# Nanobody mutants against an Agromyces hemerythrin-like protein

Target, the hemerythrin-like domain-containing protein from Agromyces: MTERLPSTGAPAAPDAPATPCRSDEVVLIHLVFRRLFGDAPGLVRDVAPGDVDRAAFLARHLLGLTEMLHTHHRAEDAFFWDRMAERAPACGLHVTAMRRQHEALSDELDVVDALVDDWKAEADVIAAEHLAVALDQVDRALAVHLDDEERDAFPVLDEVLSEVEWDEISAEVGRERPALPLFLLVGLIMDSLPESERDAWIARELPWPMRAAYRLVGRRSYERQLQRLRPAASSPKGSRPLA

Starting nanobody, numbered sequentially along the chain: QVQLQESGGGLVQAGGSLRLSCAASGREDDIRFMGWYRQAPGKEREFVATIAVSGYTIYADSVKGRFTISRDNAKNTVYLQMNSLKPEDTAVYYCAAMERLLIFFFFLDPGGYEYWGQGTQVTVSS

Co-folded model of the target and the binder:
Amino acid sequence: MTERLPSTGAPAAPDAPATPCRSDEVVLIHLVFRRLFGDAPGLVRDVAPGDVDRAAFLARHLLGLTEMLHTHHRAEDAFFWDRMAERAPACGLHVTAMRRQHEALSDELDVVDALVDDWKAEADVIAAEHLAVALDQVDRALAVHLDDEERDAFPVLDEVLSEVEWDEISAEVGRERPALPLFLLVGLIMDSLPESERDAWIARELPWPMRAAYRLVGRRSYERQLQRLRPAASSPKGSRPLA
Amino acid sequence: QVQLQESGGGLVQAGGSLRLSCAASGREDDIRFMGWYRQAPGKEREFVATIAVSGYTIYADSVKGRFTISRDNAKNTVYLQMNSLKPEDTAVYYCAAMERLLIFFFFLDPGGYEYWGQGTQVTVSS
């Protein structure tokens, strides 16, 4: 008799609905951030000194990436934490921690943006290393933050936010186009999914005109952007598996 | 496919009311948002209101407080109650629907809605 026991260790009810938690959608965005910030220090270090065209391209990418993370955290600050603190006050220390981690990351992203501006003009090797070190710091801090958020906050959010509120957040956040190319984001998510799940995911998450655009031209655009980020040179220092 | 059929347009005097309906048929179970856009002569199509299957509603500022969008899930029908109508509300009103909006990615302007009705004329005389 385990009615007071959590369902840990017991099998879930057979054939439980496969409806994903709404926070799983946010976890997919986190995978994009983990991938792009994880790659960023090496991308900067691989730029040949004085290659200002390459530096300019990566500068635009990095500034879009930092802005996208700022926007992501501003949305969480605006829509998640007050509701969580109000409806699950026992989790108040987690809310405080998330807000402080966002604030610290925001400061580190501002440092990155300034170093991008310093570096891009001449692609100086010392400026590149200062930028790469700052990006290493963001990557480490972000990994901790995203792990804490997914472990400590998201299960609570799935319990305290209603479906209406998730739709509200989706609509309000979606008023702005992302700072990075949409098909880069779609492609990165698709590549992170098992191949058998990709068709179902894109059919659920994109309107059919955008699905058609992705399949006709967007996939190639994503692949070109990915190649521009990671040229096919013989210096694969970031030898983690690509998905 | 999903088909959308509007009804309820017509001629009304300023200050009057109309109720538009939009019935969805076909694969309507896949629809997450249904709503209304309008297009006055010589102008671009503009957002009016949308409602999620969950009941969440969004209104353009120009109609907030005067228009109410509602949904009858059993009939797969969305209604737009238009009160205190003004001559500037004169337009063709189009029903539109989309299957889903991924959180943190994209609020879709008209280009994101994948299903459209034929439109119904609303004319508000002064």

All structures and binding outcomes came from computational prediction, not measurement.

## CDR3 and the target's loops

The double mutation Phe106→Tyr/Glu114→Gln, in CDR3, received a neutral predicted verdict against the template (the best design so far, initially the starting nanobody). Phe106 had touched target Arg177, and Tyr106 extended this contact to Arg175 and Glu176. Glu114 had rested against target Pro207 and Trp208, with a backbone hydrogen bond to the latter, whereas Gln114 held no steady contact. The pose shifted, and binder Ile103 lost its backbone hydrogen bond to target Glu25. Gains and losses may have cancelled, and the template was kept.

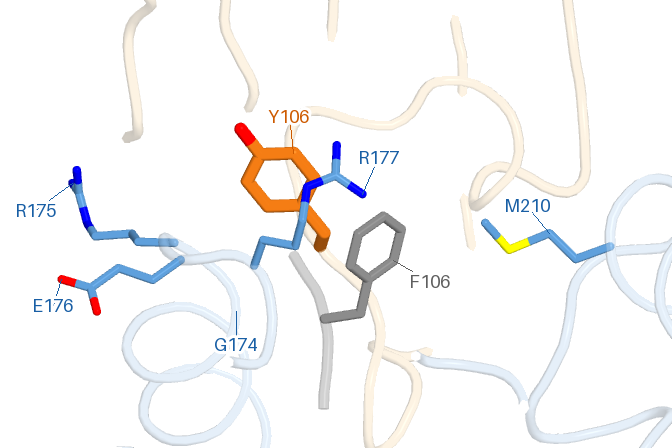
Phe106→Tyr near target Arg175, Glu176 and Arg177, with the old side chain gray, the new one orange and target residues blue. The close-ups each come from a single predicted structure, whose polar contacts are dashed; the text counts only contacts that most of the models share.

Phe107→Gln, in CDR3, was likely a wash for predicted binding and was not adopted. Glutamine gave up the ring's packing against target Ala171 and Gly174 but kept the backbone hydrogen bond to Gly174, suggesting that the ring was dispensable here.

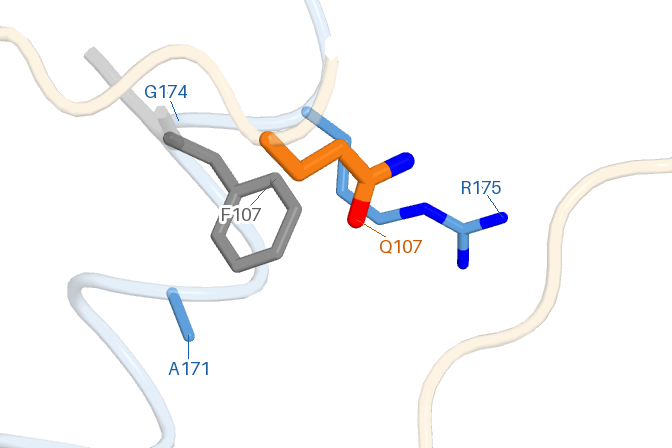
Phe107→Gln beside target Ala171, Gly174 and Arg175.

The CDR3 pair Phe106→Tyr/Phe107→Val was neutral for computed binding. Tyr106 again spanned target Arg175 to Arg177, while the smaller Val107 lost target Ala171 but retained the packing and backbone hydrogen bond at Gly174. The template did not change.

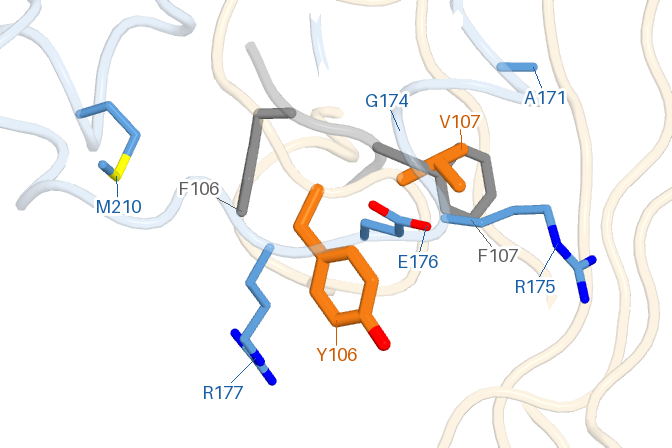
Phe106→Tyr/Phe107→Val with target Ala171 and Gly174 to Arg177.

Phe106→Tyr/Gly112→Leu, both in CDR3, was predicted to bind far more tightly than the template and replaced it. Gly112 had only grazed target Pro207, whereas Leu112 packed against Pro207 and Met210. Tyr106 made the same broader loop contact as before, and binder Phe104 moved from target His72 and Val173 to Ile189. Burying nonpolar surface under leucine was a plausible contribution, since the earlier Tyr106 mutants had been neutral. Leu112 was not tested alone, however, so the gain belonged to the pair.

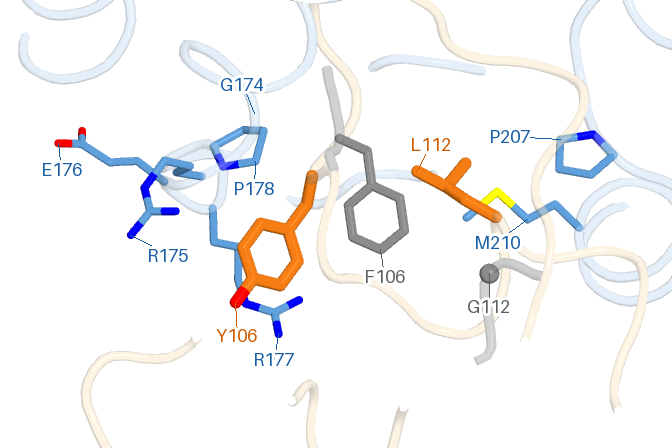
Phe106→Tyr/Gly112→Leu with target Arg175 to Pro178, Pro207 and Met210.

## CDR2, CDR1 and the N-terminal side of CDR3

In the CDR2 mutant Ile58→Val, the modelled interaction was preserved. The shorter side chain lost target Ala171 but still reached Arg175, so the missing methyl group appeared to matter little in this background. The template retained isoleucine.

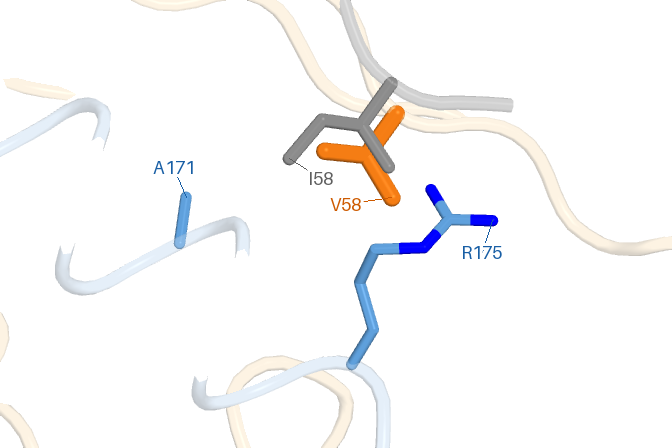
Ile58→Val beside target Ala171 and Arg175.

Following Arg100→Tyr in CDR3, predicted binding was reduced. Arginine had donated a hydrogen bond to the backbone of target Arg204, despite lying near the like-charged Arg211. Tyrosine instead hydrogen-bonded to target Glu25 and packed against Glu25 and Glu205, while binder Ser54 lost its hydrogen bond to target Glu168. The new contacts apparently did not repay these losses, or the removal of a positive charge near two glutamates, and Arg100 stayed.

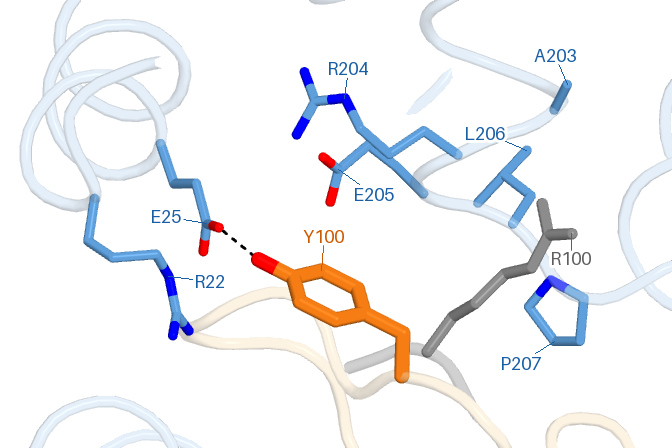
Arg100→Tyr among target Arg22, Glu25, Arg204 and Glu205.

For Arg32→Tyr/Ile103→Asp, in CDR1 and CDR3 respectively, the predicted verdict was strongly unfavorable, and the mutant was dropped. Arg32 had formed a salt bridge with target Asp167, and Ile103 had nestled against target Glu25, Val26, Trp166 and Ser170. The mutant could not be placed reliably, so its contacts were unknown. Losing the salt bridge and putting a carboxylate into a partly nonpolar site beside Glu25 could each have been costly, but their effects were not separated.

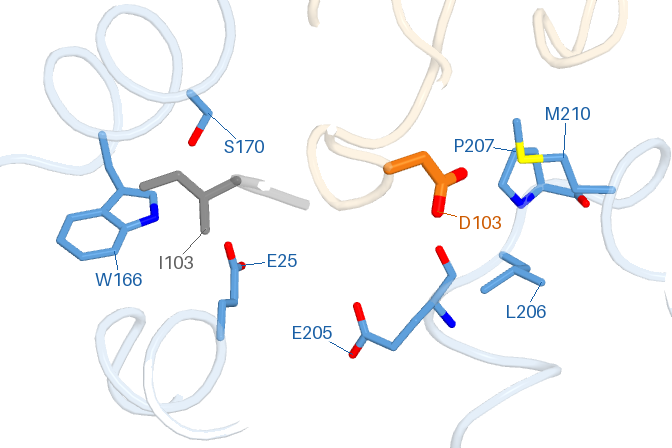
Ile103→Asp, laid onto the template's pose, near target Glu25, Trp166 and Ser170.

## Nonpolar positions along CDR3

Gly111→Leu was a likely improvement in predicted binding and entered the template. Glycine had only brushed target Pro207, Pro209 and Met210, whereas leucine settled against Pro209, Met210 and Ala213. Binder Ile103 also gained a contact with target Phe80. The new side chain probably helped by covering more of the hydrophobic patch that binder Leu112 already touched.

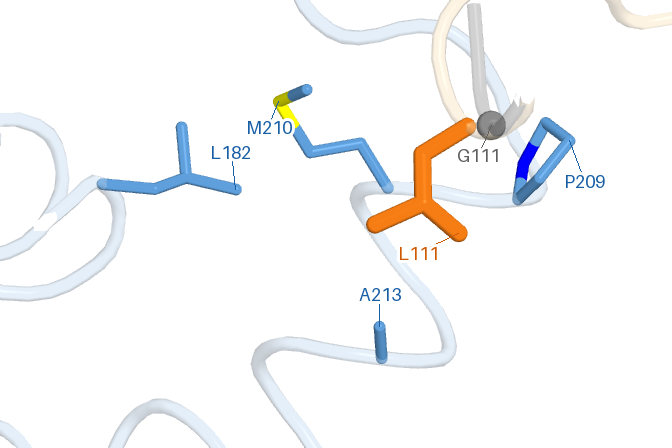
Gly111→Leu with target Leu182, Pro209, Met210 and Ala213.

Phe107→His was unfavorable for computed binding and was set aside. Histidine kept the packing against target Ala171 and Gly174 and the backbone hydrogen bond, and added contact with Arg175. These local contacts did not explain the decline. Farther away, amid other rearrangements, binder Ile103 lost target Phe80 and binder Phe104 lost target Ala75.

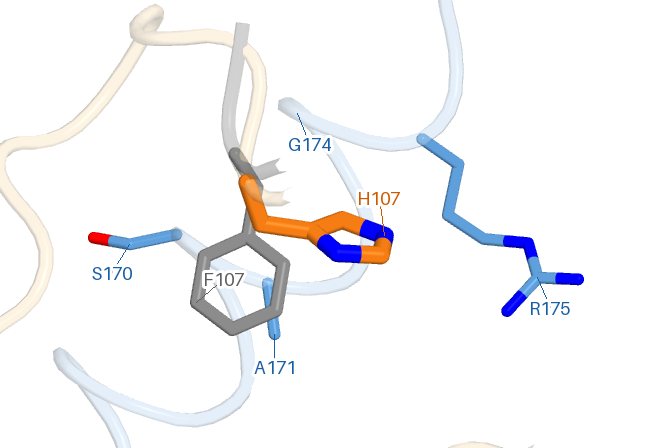
Phe107→His beside target Ala171, Gly174 and Arg175.

Leu102→Pro/Phe105→Leu was predicted to bind more loosely than the template, which was retained. Leu102 had leaned on target Glu205, which proline scarcely reached. Phe105 had contacted target Leu182, Val186, Ile189 and Met210, and leucine kept only Met210. An underfilled hydrophobic site could account for the loss, as could proline's constraint on the loop backbone; neither mutation was tested alone.

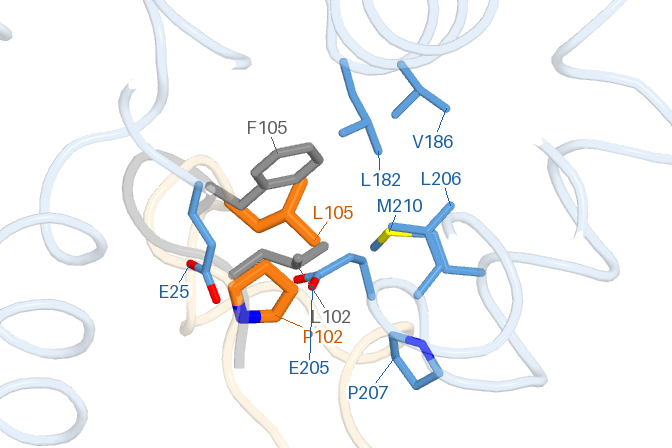
Leu102→Pro/Phe105→Leu with target Leu182, Val186, Glu205 and Met210.

In the Phe107→Pro mutant, predicted binding strength was preserved. Proline has no amide hydrogen, and the backbone hydrogen bond to target Gly174 disappeared, but its ring packed against Ala171, Gly174 and Arg175. Binder Tyr56 gained a contact with target Ala171 and a hydrogen bond to Arg175, which may have compensated. The template kept Phe107.

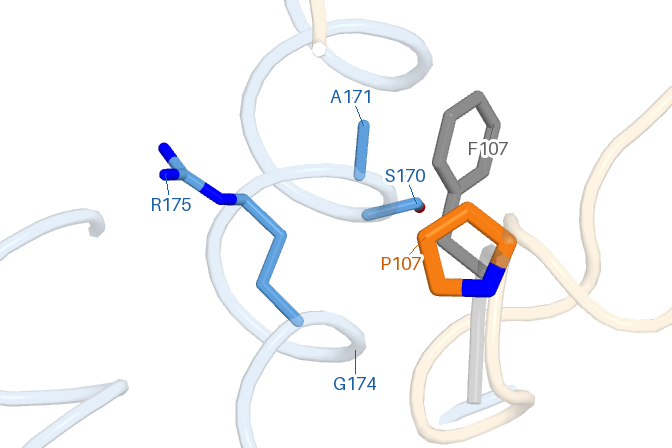
Phe107→Pro beside target Ala171, Gly174 and Arg175.

Following Leu101→Val, modelled binding was enhanced, and the mutant became the template. Leucine had touched target Asp167 and Ser170, while valine touched only Asp167. Its neighbors gained contacts, however: Arg100 hydrogen-bonded to the backbone of target Arg204 and packed against Glu205, and Leu102 reached target Pro207. The smaller, β-branched side chain may have let this stretch of CDR3 seat more favorably.

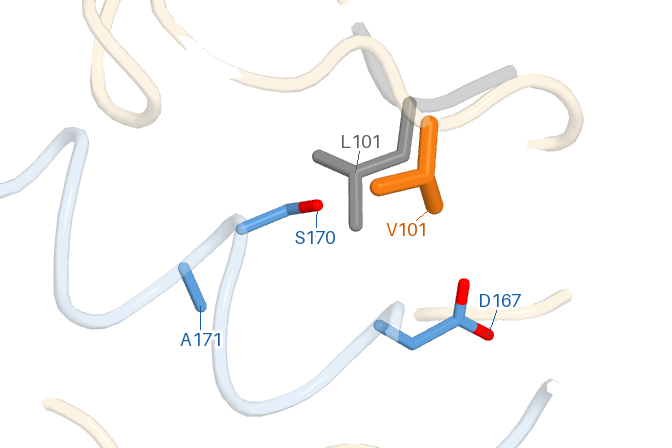
Leu101→Val near target Asp167, Ser170 and Ala171.

## Charged positions and the surface around target Ala171

For Glu114→Arg, late in CDR3, the predicted verdict was unfavorable. Glutamate had lain along target Pro207, Trp208 and Pro209, its side chain accepting a hydrogen bond from the Trp208 backbone. Arginine kept the Trp208 packing and the bond made through its own backbone, but lost the side-chain bond and both proline contacts. Binder Arg100 also lost its bond to target Arg204. The site appeared to favor an acceptor, which arginine's side chain cannot supply, and Glu114 stayed.

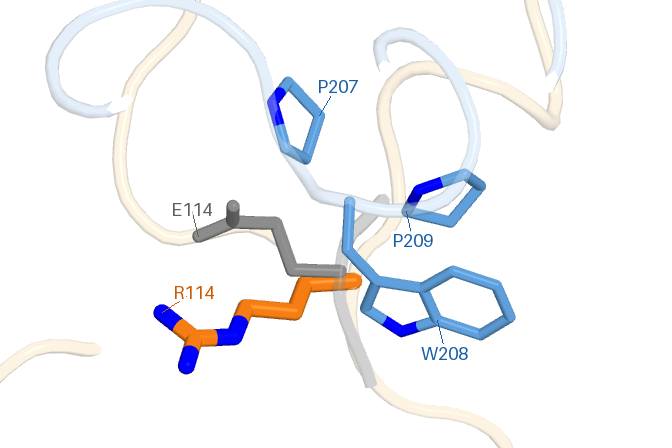
Glu114→Arg with target Pro207, Trp208 and Pro209.

Arg32→Lys, in CDR1, was expected to be a wash and was not carried forward. Arginine had formed salt bridges with target Glu163 and Asp167. Lysine kept the Asp167 bridge and lay near the like-charged target Arg22. A positive charge paired with Asp167 seemed sufficient.

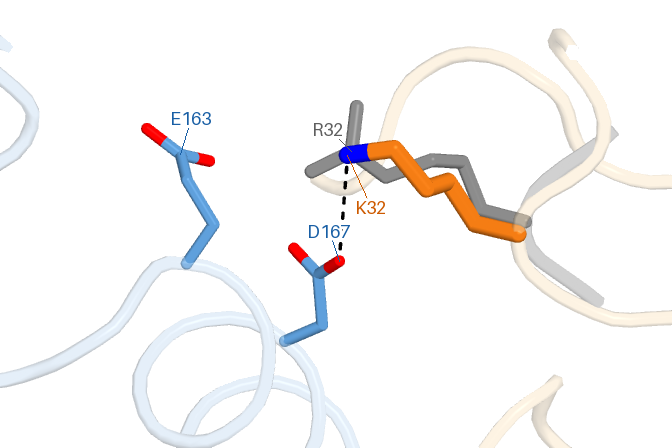
Arg32→Lys beside target Glu163 and Asp167.

Ile58→Val/Phe107→Val, in CDR2 and CDR3, was unfavorable for predicted binding and was not adopted. Val58 lost target Ala171 and only skimmed Arg175, while Val107 kept phenylalanine's contacts with Ala171 and Gly174. Binder Phe33 lost target Asp167, and binder Arg100 and Leu102 lost target Pro207. Each mutation had appeared in a neutral mutant of an earlier template. Shrinking both side chains around Ala171 may have removed too much packing, although the changed background could also have mattered.

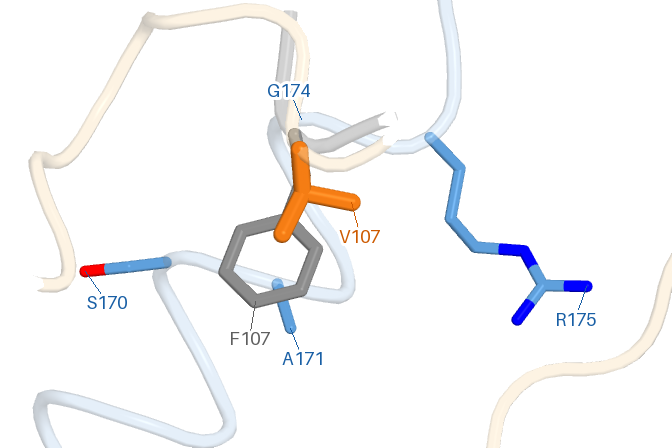
Phe107→Val near target Ala171, Gly174 and Arg175.

## The interface as a whole

The best design carried Leu101→Val/Phe106→Tyr/Gly111→Leu/Gly112→Leu. It ranked far above the starting nanobody in predicted binding, and its interface was modelled with confidence.

Its sequence: QVQLQESGGGLVQAGGSLRLSCAASGREDDIRFMGWYRQAPGKEREFVATIAVSGYTIYADSVKGRFTISRDNAKNTVYLQMNSLKPEDTAVYYCAAMERVLIFFYFLDPLLYEYWGQGTQVTVSS

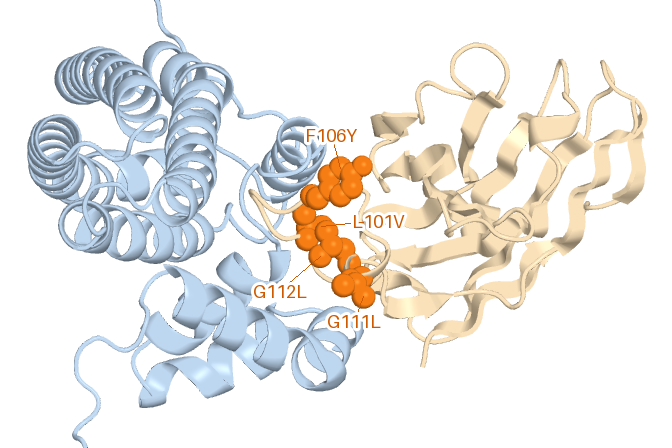
The whole final complex, with the target pale blue, the binder pale orange and the side chains that differ from the start as orange spheres.

The predictions favored a largely hydrophobic CDR3. Ile103 lay against target Phe80 and Trp166, Phe104 against target Val26, Ile29, His72, Ala75 and Val173, and Phe105 against target Leu182, Val186, Ile189 and Met210. Leucines at binder positions 111 and 112 covered the patch formed by target Pro207, Pro209, Met210 and Ala213. Tyr106, adopted together with Leu112, followed the target's Arg175 to Arg177 loop, and the compact valine was preferred to leucine at binder position 101.

Around this core, the models favored specific polar partners on the binder: arginine at 100 for the target's Arg204 backbone, glutamate at 114 for its Trp208 backbone, and arginine or lysine at 32 for its Asp167. Position 107 tolerated glutamine, proline and, in one background, valine, but histidine was disfavored.

The predictions also argued against tyrosine at 100 and charge reversal at 114. Three combinations were disfavored without a single mutation being implicated: Tyr32 with Asp103, Pro102 with Leu105, and valines at both 58 and 107.